# Mutating a minibinder against an M67 family peptidase

The target is an M67 family peptidase from Thermoprotei.

Target sequence: MKVLVIRKKDLVKIISEASKRTYEICGFLLGARKNNILEVLEVAFINNVSTVKEKAFYMDPIKIYNTLMYANRKSLEVIGIFHSHPNSTTPSRADLKYMRLWNIPWLIVNSYSKKYEAYILSNGRLEKIQVILKD

Starting binder sequence: MKEYFTKEDYLELAIEDYEFYLENIKEYEEDKANGKERSPAIERDLRNMAKAHAKLIEQIKDELK

Folding the sequences together gives this model.
Amino acid sequence: MKVLVIRKKDLVKIISEASKRTYEICGFLLGARKNNILEVLEVAFINNVSTVKEKAFYMDPIKIYNTLMYANRKSLEVIGIFHSHPNSTTPSRADLKYMRLWNIPWLIVNSYSKKYEAYILSNGRLEKIQVILKD
Amino acid sequence: MKEYFTKEDYLELAIEDYEFYLENIKEYEEDKANGKERSPAIERDLRNMAKAHAKLIEQIKDELK
């Protein structure tokens, strides 16, 4: 059973950035894995390059590549993806398709209510992940 | 000792993302052929993402030479 541990300041920053926009924000959670504990150490915001970013997110592949190279240099693992929805914390059908490719935790933030949930696909089934805040 | 992703690992990831976008473009075309309305902006996004991934794939291949 996986647990995502994130600093309050990092989660607050994600929520704050999501709330400032009318469009979906996105990026990577970088950190370390020890057994079932996934500890977020850095948050990498990546611009949403969708032409309809109020409804979808697409991350620039050059920015993805550069972020992966950066994480490698810092001995950080890409342990999650985050993005925001204006009115939900559940993955869309498009999200579920992309989660099959990026089968790591997904943190989804409701930019209006400021609620959040984390998910992973396990054997094709969507499962919630416990999110633990630390100071 | 932590294992690093090699450039070959990154190439595989880029190819998988590229194929993901090609599959989504094919689904868009099938929906359109079946009379379903789909957003032209989403089509442009998908085609732009496929094109950008193709460029990235060539970049990584060149770096591996």
């Amino acid at each position: 059973m996986k647990v995502l541990v994130i600093r309050k300041k990092d989660l607050v920053k994600i929520i704050s950035e999501a709330s400032k926009r009318t469009y979906e924000i996105c990026g990577f959670l970088l950190g370390a894995r020890k057994n079932n504990i996934l500890e977020v150490l850095e948050v990498a915001f990546i611009n949403n390059v969708s032409t309809v970013k109020e409804k979808a997110f697409y991350m620039d592949p050059i920015k993805i590549y550069n972020t992966l190279m950066y994480a490698n240099r810092k001995s950080l693992e890409v342990i999650g993806i985050f993005h925001s929805h204006p009115n939900s914390t559940t993955p869309s059908r498009a999200d579920l398709k992309y989660m099959r490719l990026w089968n790591i935790p997904w943190l989804i933030v409701n930019s209006y209510s400021k609620k959040y949930e984390a998910y992973i696909l396990s054997n094709g089934r969507l499962e919630k992940i416990q999110v633990i805040l630390k100071d | 000792m932590k294992e690093y992703f090699t450039k070959e690992d990154y190439l595989e990831l880029a190819i998988e993302d590229y194929e993901f976008y090609l599959e989504n473009i094919k689904e868009y075309e099938e929906d359109k052929a079946n009379g379903k309305e789909r957003s032209p902006a989403i089509e442009r996004d998908l085609r732009n993402m496929a094109k950008a991934h193709a460029k990235l794939i060539e970049q990584i291949k060149d770096e591996l030479k």

Every structure and binding outcome here is a computed prediction, untested by experiment.

## Y4V/L46F

The binder's loop residue Y4 rests against the target's N72, and L46, in its second helix, against the target's Y58. Does the binder do better with Y4V/L46F?

No, predicted binding is about the same. V4 only grazes N72, while F46 keeps the Y58 contact, suggesting room for a larger hydrophobic group there. The starting design remains the parent, the best so far and the base for the next mutations.

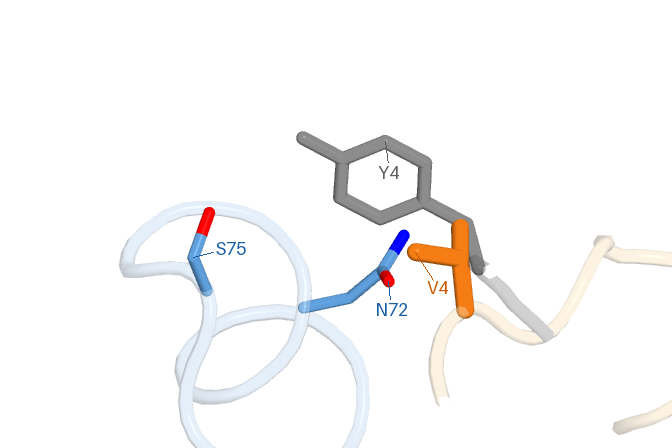
Y4V near the target's N72 and S75, with the old side chain gray, the new one orange and target residues blue. Throughout, dashed lines are the polar contacts of just the one model drawn; only those that persist from model to model count as bonds in the text.

## L46V/L56E

Along the same helix as L46, the binder's L56 lies against the target's P61, I62 and Y65. Suppose L46V/L56E were introduced: what would happen to binding?

It is predicted to weaken greatly, and the binder has no reliable placement. Valine shortens the reach toward Y58, and glutamate brings charge to a largely nonpolar patch. Either could be responsible, and neither is kept.

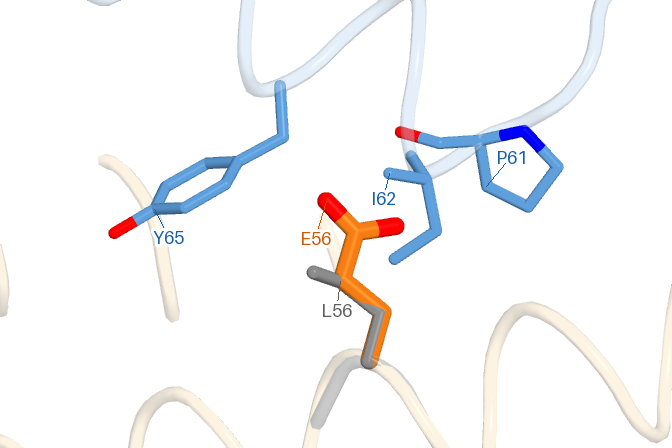
L56E, laid onto the parent's pose, beside the target's P61, I62 and Y65.

## Y4W/E27Q

The binder's Y4 touches the target's N72, while E27, in its first helix, forms a salt bridge with the target's K97. Is Y4W/E27Q an improvement?

No, it is a predicted regression, with a pose too uncertain to read. Neutral glutamine cannot form a salt bridge, and tryptophan may be awkward in the loop, but the two effects cannot be separated. The parent stays.

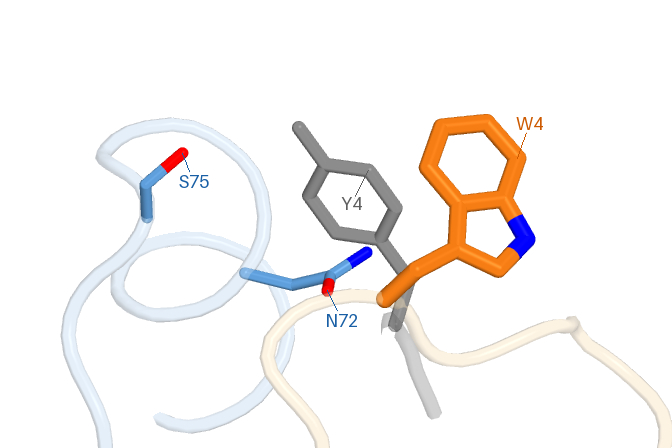
Y4W near the target's N72 and S75.

## D45L

In the second helix, the binder's D45 hydrogen-bonds to the target's S50 and T51, including the T51 backbone, and nestles against both and Y58. What happens when the binder carries D45L?

Predicted binding deteriorates sharply, and no convincing pose emerges. Leucine is similar in size to aspartate, but its side chain cannot hydrogen-bond, so it probably leaves the polar groups of this target loop without a partner. D45 is retained.

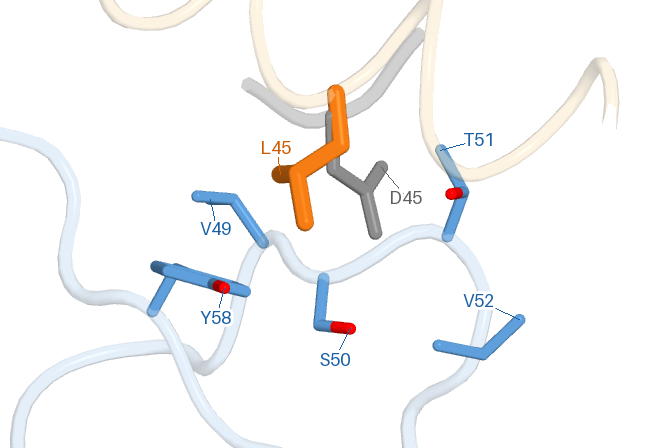
D45L beside the target's S50, T51 and Y58.

## Y4W/F20N

Y4 meets the target's N72, and the binder's F20, in the first helix, sits against the target's K97, Y98 and L101. Does Y4W/F20N bind more tightly or more loosely than the parent?

Much more loosely, by prediction, and its position on the target is unresolved. Small, polar asparagine seems a poor substitute for a ring lying on nonpolar surfaces, though Y4W may share the blame. Both mutations are discarded.

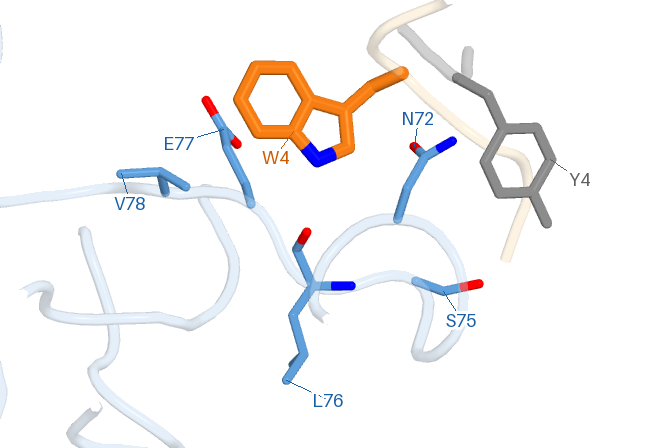
Y4W, laid onto the parent's pose, near the target's N72 and S75 through V78.

## H53W

The binder's H53, in the second helix, touches the target's P61. Would passing over H53W mean missing a better binder?

Yes, predicted binding is far better. W53 keeps P61 and also reaches the target's I64, so the broad indole ring probably covers hydrophobic surface that histidine leaves open. Elsewhere, the binder's D17 gains a hydrogen bond to the target's Y98, while L56 loses contact with the target's I62. This design becomes the parent.

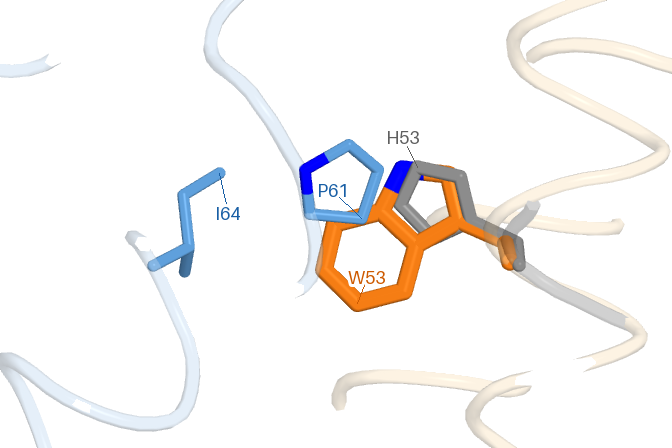
H53W with the target's P61 and I64.

## N24D/I60A

The binder's N24, in the first helix, hydrogen-bonds to the target's K97, and I60, in the second, leans on the target's Y65. Does N24D/I60A bind better?

No, about the same in the prediction. D24 forms a salt bridge with K97, but A60 makes no lasting contact. The binder's F5 picks up the target's L68, and D17 loses its bond to the target's W102. Gains and losses may cancel, or each may be small. The parent is unchanged.

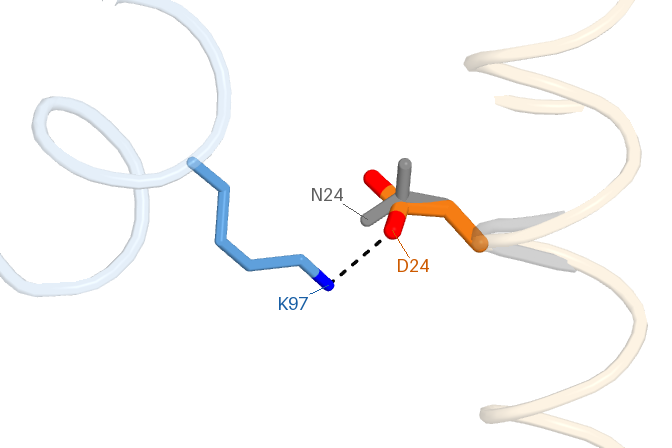
N24D beside the target's K97.

## L46N/W53I

The binder's L46 lies against the target's Y58, and W53 spans the target's P61 and I64. Suppose both were replaced, as L46N/W53I: how would binding respond?

It is expected to fall steeply. N46 trades nonpolar contact for a hydrogen bond to Y58, and I53 reaches only P61. The binder's Y4 gains contact with the target's N72, but D17 loses its bonds to the target's Y98 and W102. Removing tryptophan plausibly undoes its earlier benefit, although L46N may also hurt. Neither is adopted.

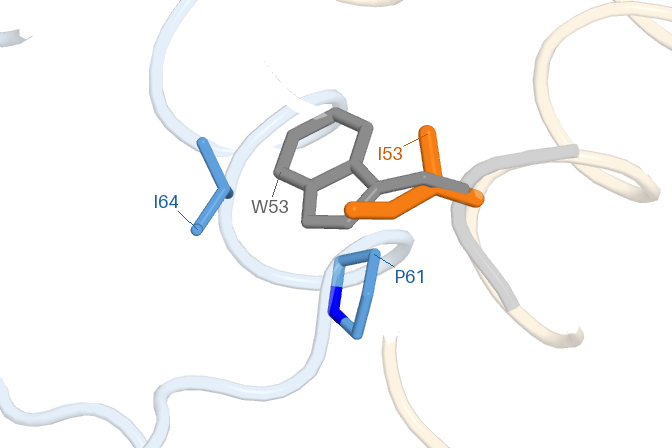
W53I with the target's P61 and I64.

## F20M

The ring of the binder's F20 contacts the target's K97, Y98 and L101. Does F20M represent an improvement?

No, the prediction is a regression. M20 holds only Y98, suggesting that a slim, flexible chain cannot cover the same surface. Changes spread along the helix: D17 loses its bond to the target's Y98, and the binder's Y10 shifts its backbone bonding from the target's L68 to P61 and Y65, gaining contact with I64 and leaving M69. F20 stays.

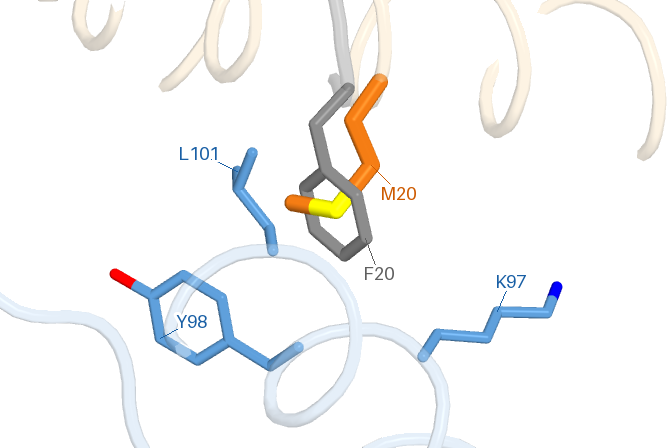
F20M among the target's K97, Y98 and L101.

## M1N/Y10M

The binder's M1 just brushes the target's S75. Y10, in the first helix, lies on the target's Y65, L68 and M69 and hydrogen-bonds to the L68 backbone. What happens with M1N/Y10M?

Predicted binding improves. N1 remains marginal, while M10 keeps the same nonpolar neighbors without the hydrogen bond. The binder's F5 now meets the target's L68, and K7 meets Y65. Flexible methionine may let these neighbors settle closer, but neither mutation is tested alone. Both pass into the new parent.

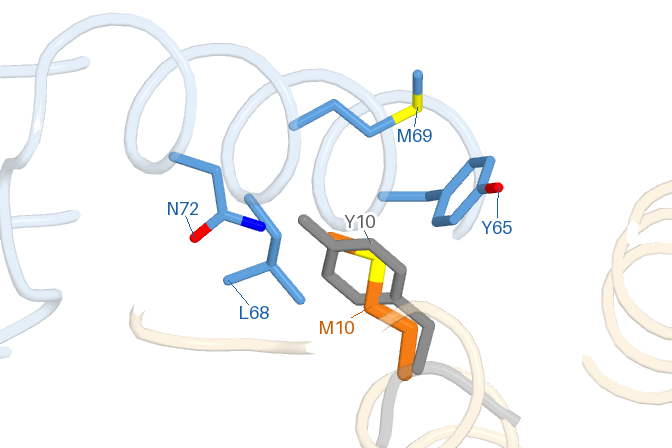
Y10M near the target's Y65, L68, M69 and N72.

## E3Q/A52D

The binder's E3, in a short N-terminal strand, touches and hydrogen-bonds to the target's N72. A52, in the second helix, touches the target's P61. Is E3Q/A52D a tighter or a looser binder?

Neither; it is predicted to bind about as well. Q3 stays against N72 without the hydrogen bond, and D52 still touches P61. That bond looks dispensable, and position 52 may be exposed enough to accept a charge. The parent stands.

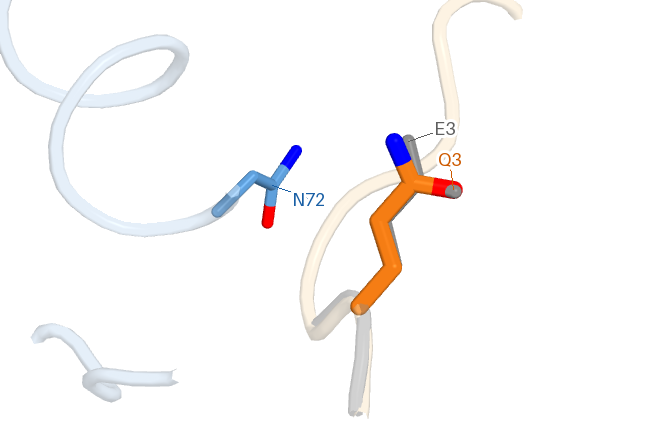
E3Q beside the target's N72.

## K2A/F20E

The binder's K2 makes a backbone hydrogen bond with the target's S75, while F20 covers the target's K97, Y98 and L101. Would skipping K2A/F20E mean missing a better binder?

No, predicted binding declines, so it is dropped. A2 only skims N72 and S75. E20 touches Y98 and L101 but loses K97, despite their opposite charges. The binder's Y21 gains Y98, but K7, M10 and E16 lose the target's Y65, M69 and L101, respectively. Losing the ring is a plausible cause, though K2A may contribute.

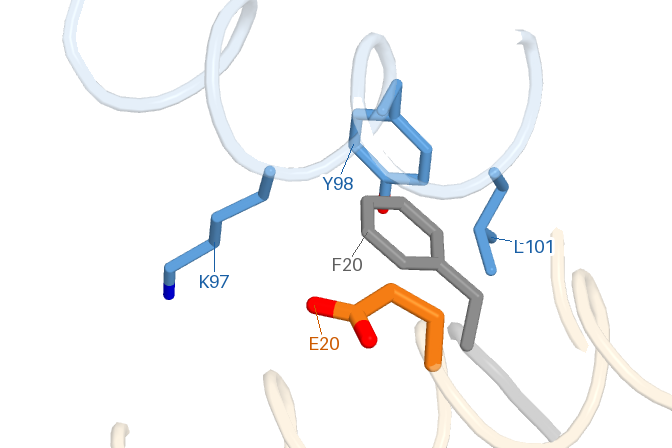
F20E with the target's K97, Y98 and L101.

## M10F/F20V

The binder's M10 rests on the target's Y65, L68 and M69, and F20 on K97, Y98 and L101. Does the binder bind better with M10F/F20V?

No, it is predicted to bind worse. F10 exchanges M69 for I64, and V20 falls short of K97. The binder's L13, Y21 and N24 make new contacts around the target's L101 and Y98, but K7 leaves Y65 and D17 loses its Y98 bond. The first helix may sit less well, through either mutation. The parent is kept.

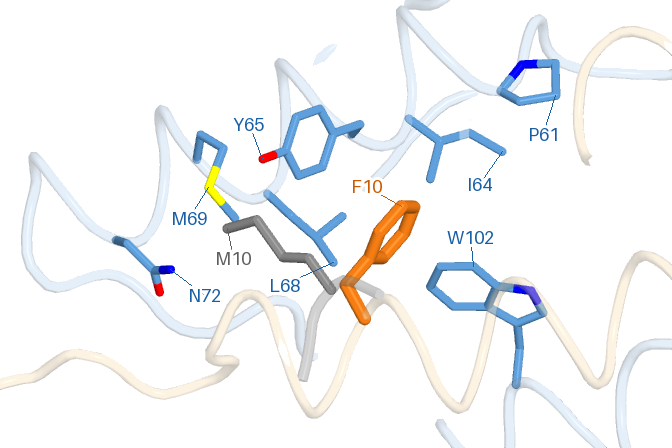
M10F near the target's I64, Y65, L68 and M69.

## D17I/Q59F

The binder's D17 hydrogen-bonds to the target's Y98 and W102 and touches L101. Q59, in the second helix, is only at the fringe of the target's I62 and Y65. Suppose D17I/Q59F were introduced: what would follow?

Modelled binding would weaken greatly. I17 touches L101 and W102 without hydrogen-bonding, and F59 settles against Y65. The binder's N1 bonds to the target's S75 and K7 swaps Y65 for M69, while M10 loses M69 and E16 loses L101. Stranding the polar groups of Y98 and W102 is a likely cost, though Q59F is not cleared. Neither carries forward.

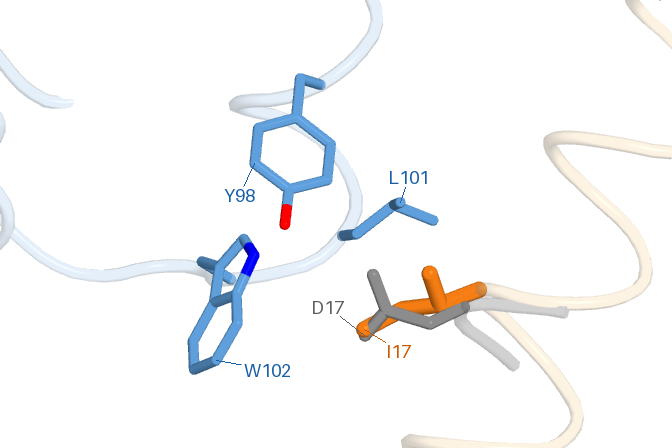
D17I with the target's Y98, L101 and W102.

## I42T

Early in the second helix, the binder's I42 touches the target's V52. Is I42T an improvement?

No, predicted binding is neither better nor worse. T42 leaves V52 and has only a glancing contact with the target's Y58, so the V52 contact appears to contribute little. The parent keeps I42.

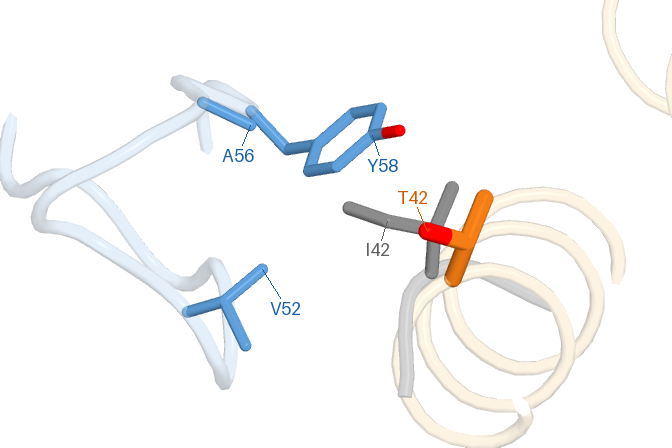
I42T near the target's V52, A56 and Y58.

## Y4K/I42L

In this parent, Y4 bonds through its backbone to the target's N72 and lies along S75, L76 and E77, while I42 meets the target's V52. What happens to binding with Y4K/I42L?

It stays level in the prediction. K4 has no persistent contact, and L42 only brushes the target's Y58 as the binder's A41 takes over V52. The binder's K2, E3 and K7 also lose contacts with the target's S75, N72 and Y65. The N-terminal segment apparently supplies less than its contacts suggest. The parent remains.

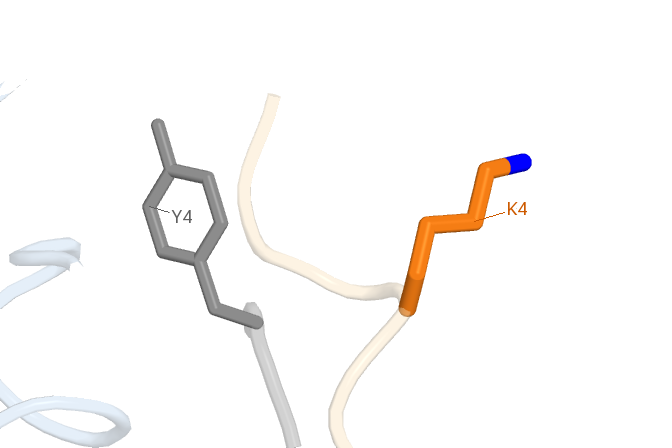
Y4K, with the parent laid onto the new pose and no target residue close enough to be drawn.

## F20I

The parent's F20 lies across the target's K97, Y98 and L101. Does F20I hold the target more tightly or more loosely?

More loosely, according to the prediction. I20 keeps Y98 and L101 but misses K97. The binder's L13 and Y21 gain the target's L101 and Y98, while K7 loses Y65, M10 loses M69 and D17 loses its Y98 bond. As with methionine, hydrophobicity alone seems insufficient without the ring's breadth. F20 is retained.

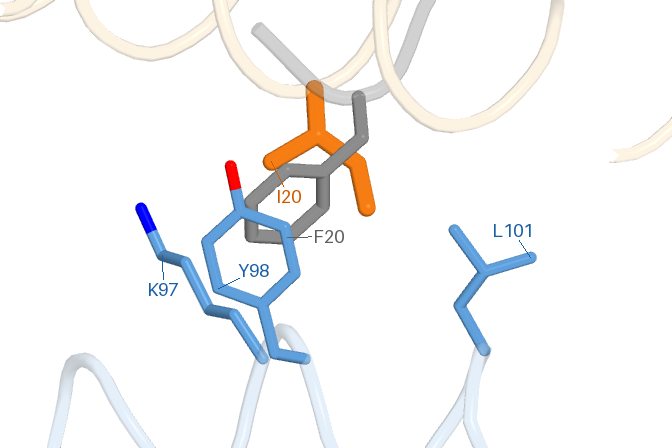
F20I beside the target's K97, Y98 and L101.

## L13F/W53V

The binder's L13, in the first helix, touches the target's W102, and W53 covers the target's P61 and I64. Would leaving out L13F/W53V mean missing a better binder?

No, predicted binding drops sharply, and the design is set aside. F13 still touches W102, but V53 keeps only P61. The binder's E16 loses the target's L101, and D17 loses its bonds to Y98 and W102. The resemblance to L46N/W53I points toward the missing tryptophan, without excluding a cost from L13F.

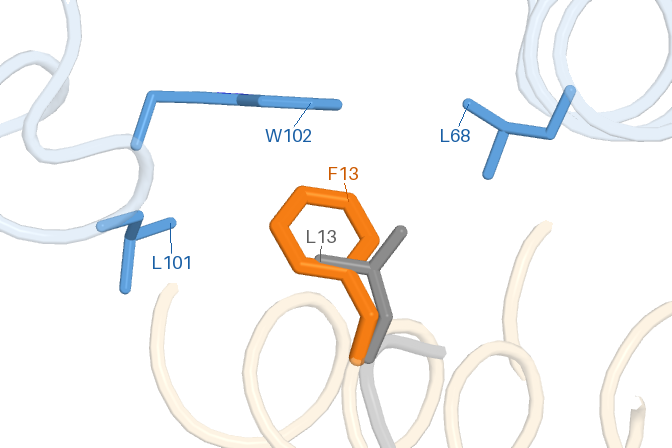
L13F near the target's L68, L101 and W102.

## D17E/E27D

The binder's D17 bonds to the target's Y98 and W102 and touches L101, while E27 pairs with the target's K97. Does D17E/E27D bind better?

No, computed binding is about the same. E17 preserves those contacts and also rests against Y98, and D27 keeps the salt bridge, though the binder's K7 slips off the target's Y65. The carboxylate seems to matter more than its exact reach. The parent stays.

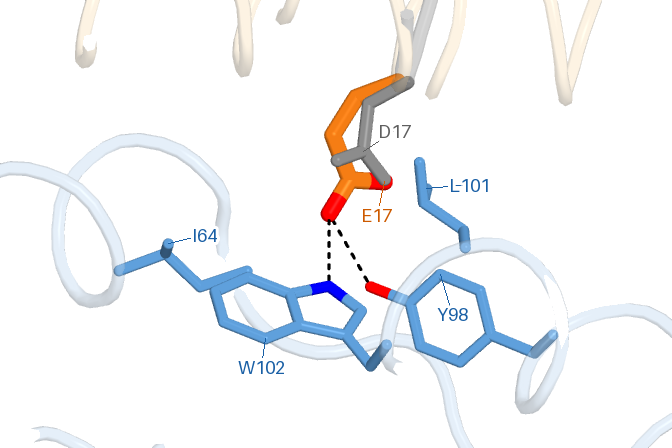
D17E with the target's I64, Y98, L101 and W102.

## What this target wants from a binder

The best design is M1N/Y10M/H53W, predicted to bind far better than the start, with a confidently modelled interface.

Final binder sequence: NKEYFTKEDMLELAIEDYEFYLENIKEYEEDKANGKERSPAIERDLRNMAKAWAKLIEQIKDELK

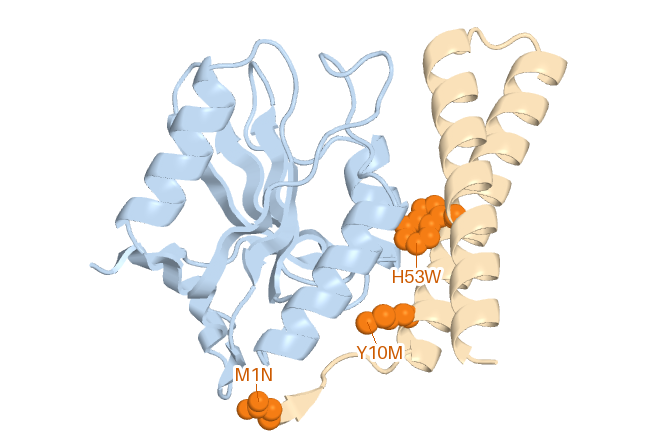
The final complex, with the target pale blue, the binder pale orange and side chains that differ from the start as orange spheres.

The predictions favor broad aromatic side chains at two binder positions: W53 over the target's P61 and I64, and F20 across its K97, Y98 and L101. Tryptophan at 53 gives the largest gain, and every replacement of F20 appears in a design with weaker predicted binding.

They also favor carboxylates facing the target's polar groups: D45 at the S50 and T51 loop, and aspartate or glutamate at 17 for Y98 and W102. An acid at 27 maintains the salt bridge to K97, though its value is never isolated.

The remaining nonpolar surface appears to suit methionine at binder position 10, against Y65, L68 and M69, leucine or phenylalanine at 46, against Y58, and leucine at 56, near P61 and Y65. This evidence comes from paired mutations, so it is less firm.

Binder positions 3, 42 and 52 look tolerant, as does 4, although both designs with tryptophan there fare worse. Above all, the predictions argue against shrinking the rings at 20 and 53 or putting hydrophobic side chains in place of the acids at 17 and 45.